# Fitting a minibinder to a chalcone isomerase domain-containing protein

The surface this binder covers joins a stretch of strand and loop, rich in aromatic and other nonpolar side chains, to a charged loop that leads into a helix. It belongs to a chalcone isomerase domain-containing protein from Bacteriovoracales, and the sequence shown may be just one domain.

Target sequence: MIKLMRMTVALFFLLTCANALSGQLRLVGKGTLSYFIWNVYEVSYFKNSSDNVELLKIRYLRDVDRTISQEGWRESLKKYDNIEKQIKLFVDSSVDVKEGDVISIYKLNGNKVVIKKNDKVILESTDDKKLYFLAHAPWLGEYPVDSGLKRDLLK

Starting binder, 67 residues: PSPEESRRQRAEINRVLDEALAGVETEEQFEDASGDAYDEVSDFPQEELQFALRQIGERLEEFKRRQ

Predicted structure:
Amino acid sequence: MIKLMRMTVALFFLLTCANALSGQLRLVGKGTLSYFIWNVYEVSYFKNSSDNVELLKIRYLRDVDRTISQEGWRESLKKYDNIEKQIKLFVDSSVDVKEGDVISIYKLNGNKVVIKKNDKVILESTDDKKLYFLAHAPWLGEYPVDSGLKRDLLK
Amino acid sequence: PSPEESRRQRAEINRVLDEALAGVETEEQFEDASGDAYDEVSDFPQEELQFALRQIGERLEEFKRRQ
């Protein structure tokens, strides 16, 4: 098999799989988190047809240091009880992001959580109901970081 | 609370803003430069950070009037 022909087939397969995944998820809503005059990131919320796969895609519009993301997890989740383990998992998984980077937070069947920075998995968890519940809570939960953003995401 | 230290920190905030905003020609450039300036002074006390936000807002209005 020619190397070029194998590369072409692999690229086509990857593009076909990505298109199939995109066709399974529908956009529910989209909004921007701002602070003062600065847009920080844009969030898009997706669900599949049976509502058992959910995705928040967070595209950063500015550089954000890891420590800022860690504090974001702590502050947004501080009102929930008995979640010290889950907070630590989110905090420890945080990474530096640059403008244009995408953080993707998946909630999958079986109480699974996957967080990616671009294409790299930075957190993977199975069968932790609290982590599953909390993974989208900063944006969609009872104590959202921004009530207007939550409203935009659920429209 | 030290009035003298607050005056020094506010002077430093203005110096950082003057340097960051020098040569800004577009609103997009203003937003980027002012954000960088704010990050540079982000470890200052909350009262001084509120002063920084007020200064950025005033300078943005001045910038828009000159466009």
């Amino acid at each position: 098999m020619i190397k070029l022909m194998r590369m072409t087939v692999a690229l086509f397969f990857l593009l076909t799989c990505a298109n199939a995944l995109s066709g399974q998820l529908r956009l529910v809503g989209k909004g921007t988190l701002s602070y003062f005059i600065w847009n920080v990131y844009e969030v898009s919320y997706f669900k599949n047809s049976s509502d058992n796969v959910e995705l928040l895609k967070i595209r950063y519009l500015r550089d954000v240091d890891r420590t800022i993301s860690q504090e974001g997890w702590r502050e947004s989740l501080k009102k929930y009880d008995n979640i010290e383990k889950q907070i630590k998992l989110f905090v420890d998984s945080s990474v530096d992001v640059k403008e244009g980077d995408v953080i993707s937070i998946y909630k999958l069947n079986g109480n699974k959580v996957v967080i990616k920075k671009n294409d790299k998995v930075i957190l993977e968890s199975t069968d932790d109901k609290k982590l599953y519940f909390l993974a989208h809570a900063p944006w969609l939960g009872e104590y959202p970081v921004d009530s207007g953003l939550k409203r935009d995401l659920l429209k | 609370p030290s009035p003298e230290e607050s005056r020094r920190q506010r002077a430093e905030i203005n110096r950082v803003l003057d340097e960051a905003l020098a040569g800004v020609e577009t609103e997009e450039q203003f937003e980027d430069a002012s954000g960088d300036a704010y990050d540079e002074v982000s470890d200052f006390p909350q009262e001084e950070l509120q002063f920084a936000l007020r200064q950025i807002g005033e300078r943005l209005e001045e910038f828009k009037r000159r466009q």

Every structure and binding effect described here is computed rather than measured.

At the start, the binder's second helix hydrogen-bonds to target W38 through E31 and S34. Binder Y38 hydrogen-bonds to target Y35, and binder D39 forms a salt bridge with target R62. From the third helix, L53 and I56 rest against target F36 and W38, and L60 against target I37. Each trial edits the best design so far, called the baseline.

## Trial 1

Is E31K predicted to retain, exceed or fall short of the baseline's binding? It retains it, and the baseline stays.

Binder position 31 keeps its backbone hydrogen bond to target W38, which may explain why reversing the side chain's charge matters little. Binder D36 gains a salt bridge with target R62, without net benefit.

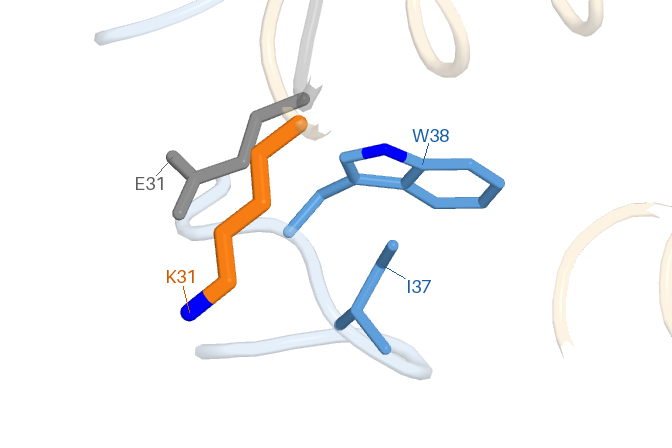
E31K beside target I37 and W38, with the old side chain gray, the new one orange and target residues blue. In every panel, a dashed line is a polar contact in that particular model; a bond that most other predictions lack is treated as absent in the text.

## Trial 2

Does E31P+D32G+L60F represent an improvement in predicted binding? No, a large regression, and it is dropped.

Binder E31 bonds to target W38 and binder L60 lies against target I37, but the variant cannot be placed reliably. Proline and glycine side by side could destabilize the second helix, though the bulkier F60 may also contribute.

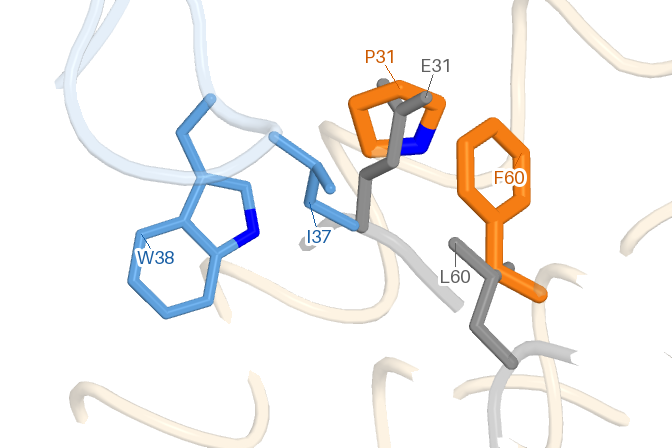
E31P and L60F with target I37 and W38.

## Trial 3

Relative to the baseline, would G35F be expected to raise or lower binding? Raise it, most likely, and the edit is carried forward.

Binder G35 only grazes target W38 and R62. Phenylalanine settles against both and against target V64, apparently filling space between the aromatic patch and the charged loop. The salt bridge to target R62 passes from binder D39 to D32. D39 now hydrogen-bonds to the backbone of target D65, close to that residue's negative charge.

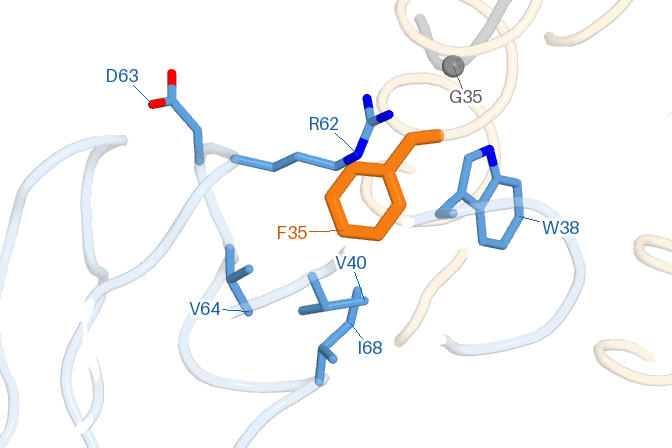
G35F with target W38, V40, R62, D63, V64 and I68.

## Trial 4

Does L53Y make this a better binder in the predictions? No, a far worse one, so L53 stays.

This binder leucine nestles among target Y35, F36 and W38. With tyrosine, no dependable bound arrangement emerges. A larger, rigid ring may not fit here, and its hydroxyl could be costly to bury.

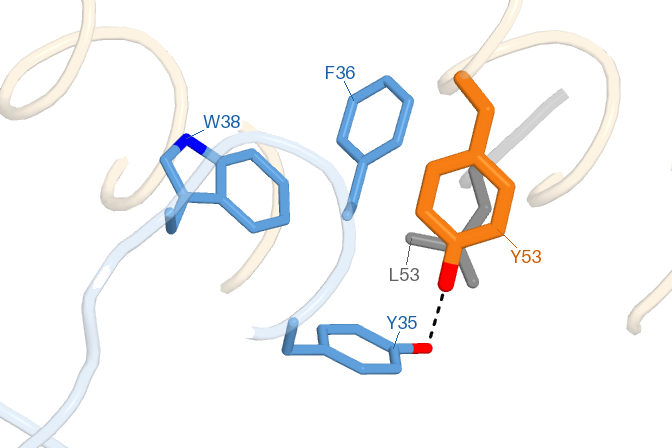
L53Y with target Y35, F36 and W38.

## Trial 5

Would ordering F35V+D39Y+D43S be expected to give a better binder? No, a much worse one, and the baseline holds.

Before the edits, binder F35 spans target W38, R62 and V64, D39 bonds to target D65, and D43 skims target T67. The variant's placement is uncertain. Valine is short and a poor helix former, and tyrosine could crowd the target loop, but their effects cannot be separated.

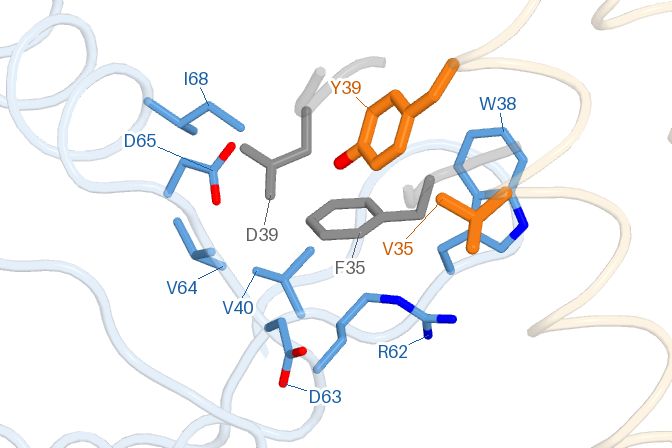
F35V and D39Y with target residues including W38, R62, V64 and D65.

## Trial 6

Does the computed binding of S34I retain, exceed or fall short of the baseline's level? It falls far short, and S34 is kept.

Binder S34 hydrogen-bonds to target W38. Isoleucine replaces its hydroxyl with branched bulk, and no convincing complex results. The position probably needs a small side chain, a polar one, or both.

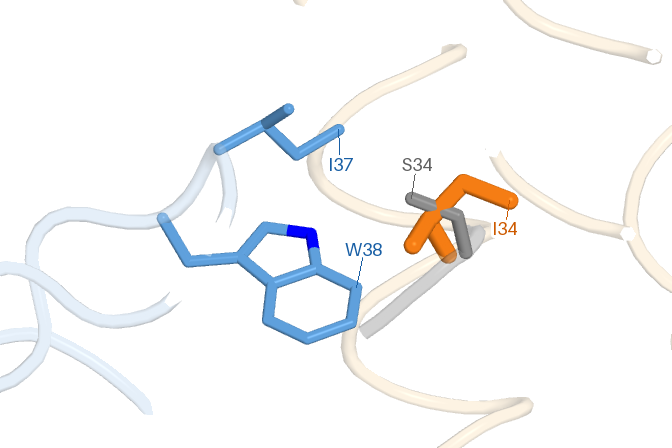
S34I laid onto the earlier design's pose, with target I37 and W38.

## Trial 7

Is S42L+I56F an improvement in modelled binding? No, a large regression, and neither edit is kept.

Binder position 42 still meets target I68, and position 56 still meets target F36 and W38. Binder S34 and F35 even gain packing, while D39 loses its bond to the backbone of target D65. The larger side chains may shift the binder, but the contacts do not explain so steep a fall.

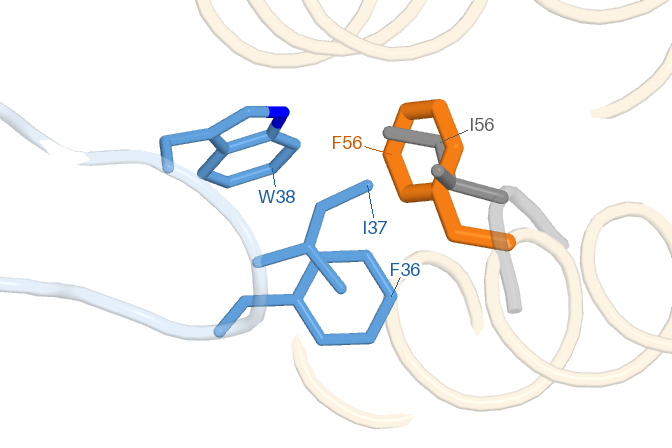
I56F with target F36, I37 and W38.

## Trial 8

Would L53F be expected to raise or lower binding relative to the baseline? Lower it, most likely, so leucine remains.

Phenylalanine touches the same target residues, Y35, F36 and W38, but binder Y38 loses its hydrogen bond to target Y35. Together with L53Y, this suggests that a ring fits here less well than leucine, even without a hydroxyl.

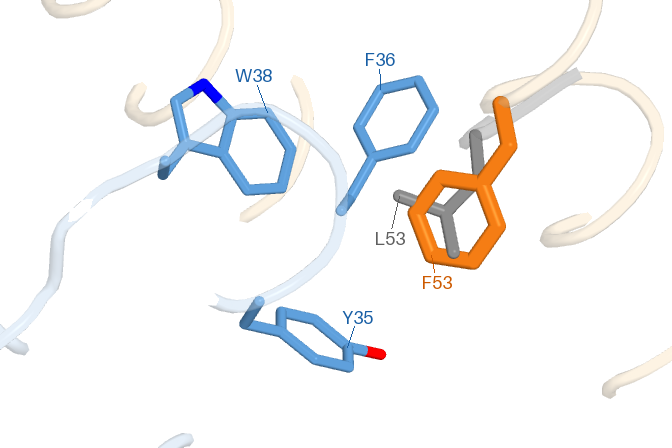
L53F with target Y35, F36 and W38.

## Trial 9

Is F35D+Y38L+L60F predicted to make a better binder? No, a far worse one, and it is discarded.

The edits alter binder residues that cover target Y35, I37, W38, R62 and V64, and leave no trustworthy placement. Aspartate puts a charge where a ring lay, and leucine cannot supply the hydroxyl bond to target Y35. Either could hurt, as could L60F.

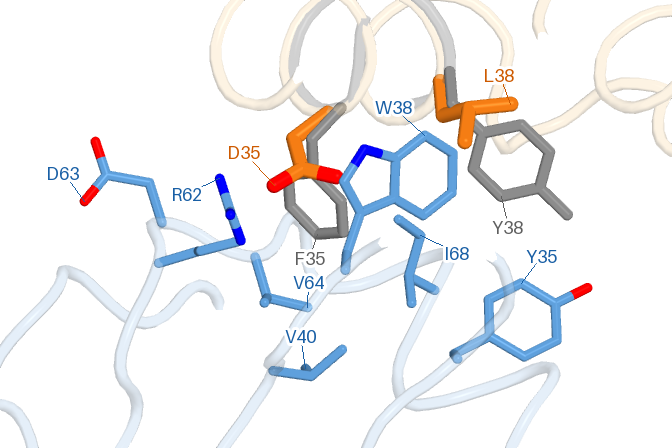
F35D and Y38L laid onto the earlier design's pose, with target residues including Y35, W38, R62 and V64.

## Trial 10

Would ordering Y38F+D39N give a better predicted binder? No, an equivalent one, so the baseline is unchanged.

Binder F38 keeps the ring contacts with target Y35 and W38 but loses the hydrogen bond. Binder N39 escapes the like charge of target D65, yet gives up the backbone bond there and only brushes target I68. Lost bonds and relieved repulsion may cancel.

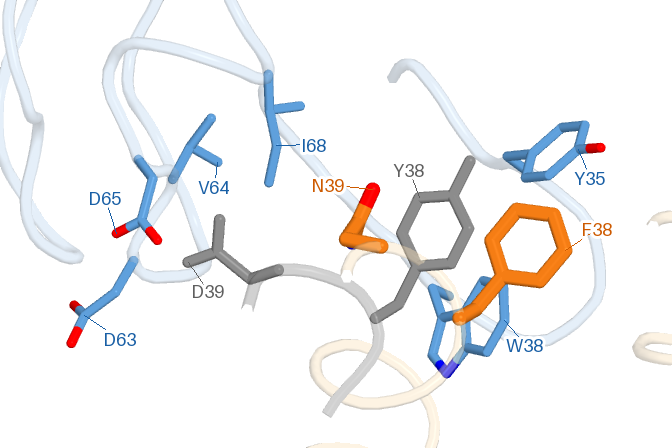
D39N and Y38F with target residues including Y35, W38, D65 and I68.

## Trial 11

Is F35I expected to retain, exceed or fall short of the baseline's binding? It falls far short, and F35 stays.

The binder's ring lies against target W38, R62 and V64, whereas the isoleucine variant finds no reliable fit. Being hydrophobic seems insufficient: a side chain that branches near the backbone may clash where a flat ring slips in.

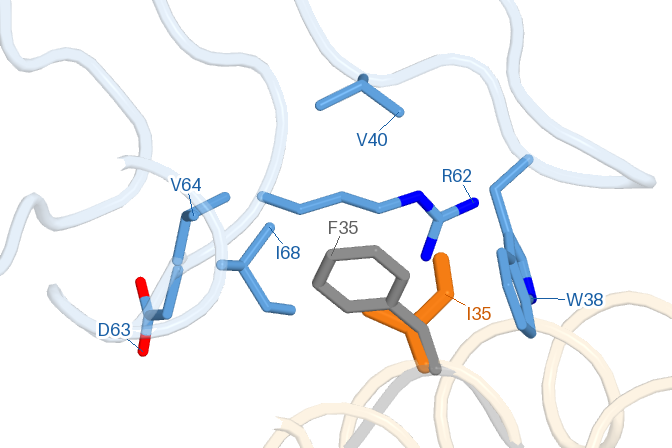
F35I laid onto the earlier design's pose, with target residues including W38, R62 and V64.

## Trial 12

Does D39N+D43G represent an improvement in computed binding? Yes, an improvement, and it becomes the baseline.

Binder N39 hydrogen-bonds to the backbone of target D63 as well as D65, and rests against target V64 and D65. A neutral amide that can both donate and accept hydrogen bonds plausibly suits this acidic loop. Binder position 43 remains at the fringe of target T67. Still, N39 makes no such bonds in trial 10, so G43 or the retained Y38 may help position it.

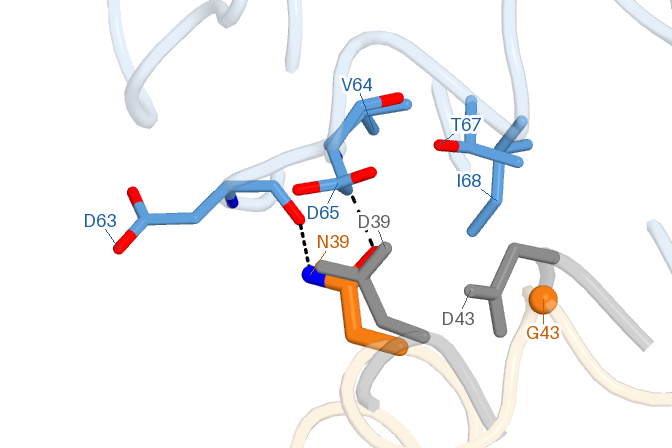
D39N and D43G with target D63, V64, D65, T67 and I68.

## Trial 13

Relative to the baseline, would E31K+F35G+Y38F be expected to raise or lower binding? Neither; it would likely stay about the same, and the edits are set aside.

Binder K31 keeps the backbone bond to target W38. G35 gives up the ring's packing, F38 loses touch with target Y35, and binder D32 gains a backbone hydrogen bond to target R62. The contacts do not fully explain this tolerance. The advantage of F35 over glycine seems to depend on the surrounding sequence.

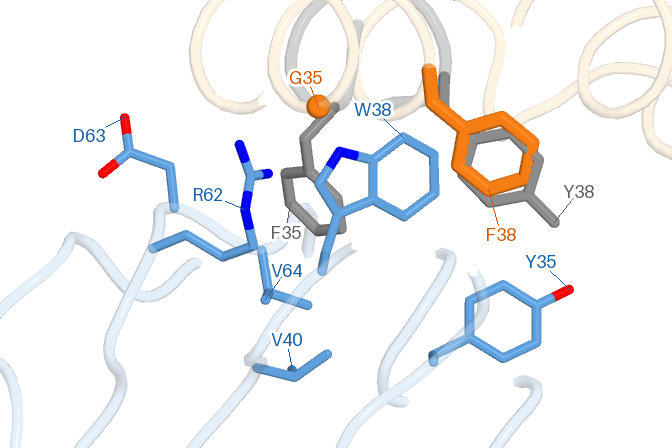
Y38F and F35G with target residues including Y35, W38, R62 and V64.

## Trial 14

Does Y38F+G57A make a better binder, as modelled? No, a worse one, and the baseline stands.

Binder A57 packs against target F36, which glycine hardly reaches. Binder F38 stays against target Y35 and W38 without the hydrogen bond. That loss is a plausible cause, though Y38F is tolerated in the combinations of trials 10 and 13.

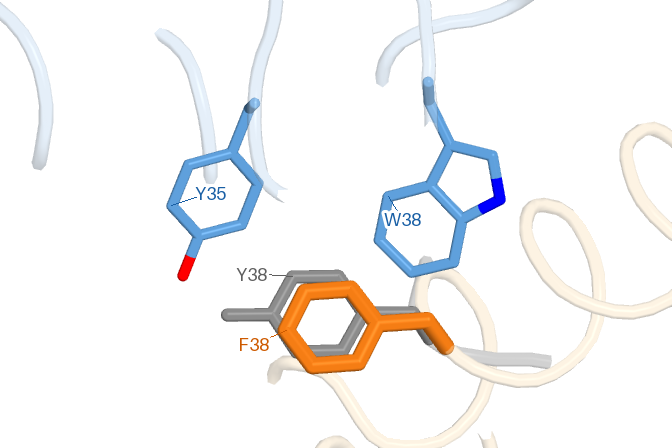
Y38F with target Y35 and W38.

## Trial 15

Would ordering N14L+E31L+F35P be expected to yield a better binder? No, a much worse one, and nothing is carried forward.

Binder position 14 has no steady target contact either way. L31 trades the backbone bond to target W38 for packing against target I37, and P35 keeps only target W38 among the ring's partners. Binder F30 and Y38 lose target I37 and Y35, respectively. Such widespread change suggests that proline distorts the second helix.

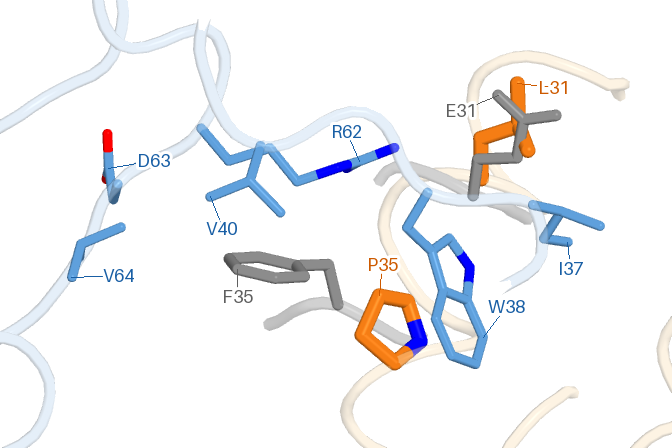
F35P and E31L with target residues including I37, W38, R62 and V64.

## Trial 16

Is E31K+L49K+G57A predicted to retain, exceed or fall short of the baseline's binding? It exceeds it, and all three edits are kept.

Binder K31 preserves the backbone bond to target W38, K49 comes just within reach of target E71, and A57 sets its methyl group against target F36. Binder N39 loses its packing against target D65. E31K alone was neutral, so the added packing or a weak attraction to E71 is the likelier cause. Neither is isolated, and G57A also appears in the regression of trial 14.

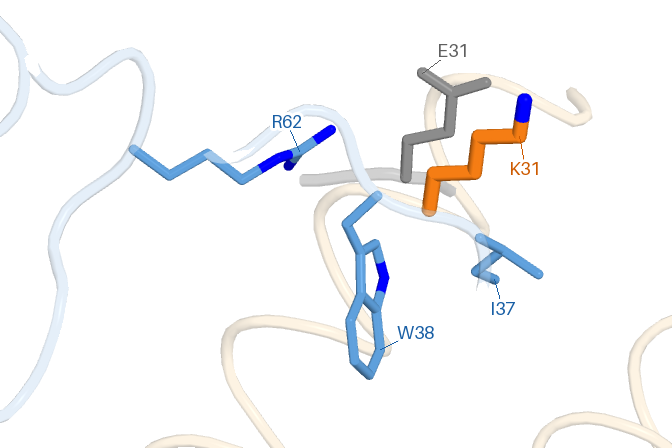
E31K with target I37, W38 and R62.

## Trial 17

Does S2T+Y38F+L53F improve predicted binding? No, it is a large regression and is dropped.

Binder position 2 makes no steady contact. F38 retains target W38 but loses target Y35 and I68, while F53 exchanges target W38 for Y35. New packing between binder K31 and target I37 does not compensate. L53F already hurts alone, and removing the Y38 hydroxyl may compound the damage.

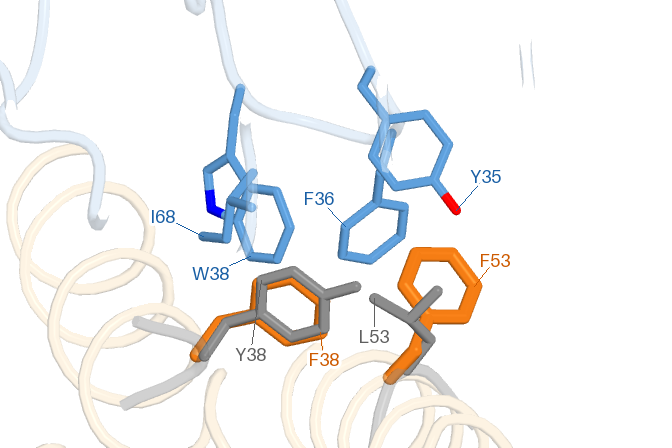
Y38F and L53F with target Y35, F36, W38 and I68.

## Trial 18

Would K31L+D32K+Q46K be expected to raise or lower binding relative to the baseline? Raise it, most likely, and the edits are adopted.

Binder L31 keeps the backbone bond to target W38 and adds nonpolar contact with target I37 and W38. K32 gives up the salt bridge to target R62, and K46 loses a glancing contact with target E71. Binder F35 now reaches target V40 and N39 regains its packing against target D65, though binder D36 nears the like charge of target D63. Better packing probably outweighs these costs, but no single edit can be credited.

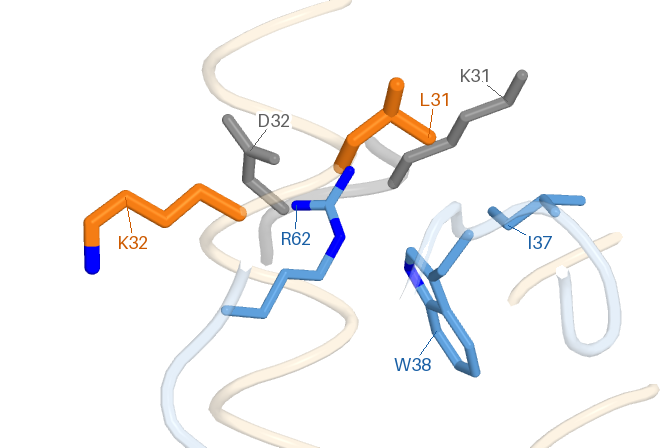
K31L and D32K with target I37, W38 and R62.

## The resulting design

The design from trial 18 is the best overall, with predicted binding far better than the start and a confidently modelled interface. Relative to the start, it carries E31L+D32K+G35F+D39N+D43G+Q46K+L49K+G57A.

Final sequence: PSPEESRRQRAEINRVLDEALAGVETEEQFLKASFDAYNEVSGFPKEEKQFALRQIAERLEEFKRRQ

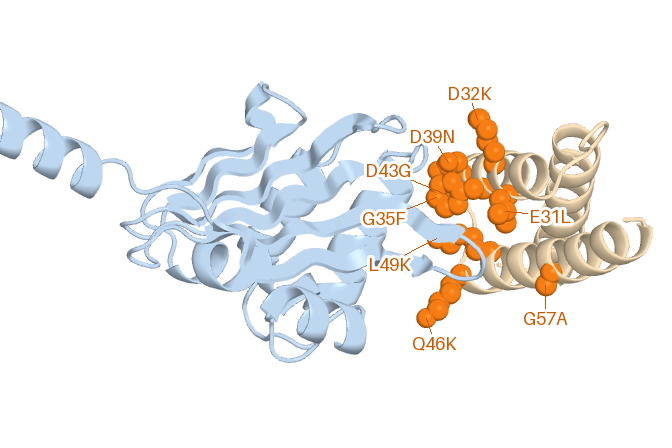
The final complex, with the target pale blue, the binder pale orange and side chains that differ from the start as orange spheres.

## What this target wants from a binder

The predictions favor a binder that surrounds target W38 and its nonpolar neighbors with closely fitting side chains. On the binder's second helix, that means leucine at 31, a small hydrogen-bonding serine at 34 and phenylalanine at 35. G35F is the only edit shown to help alone, though glycine is tolerated in one later combination. Tyrosine is the safer choice at binder 38, where it bonds to target Y35. Facing the target's acidic loop, the predictions favor neutral N39, together with G43, and a salt bridge to target R62 appears dispensable.

On the binder's third helix, they favor aliphatic L53, I56, A57 and L60 against target F36, I37 and W38, with the firmest evidence at 53.

They disfavor isoleucine at binder 34 or 35 and aromatic rings at 53. Less certainly, because these came with other edits, they disfavor valine or aspartate at 35, extra bulk at 39, 42, 56 or 60, and proline in the second helix.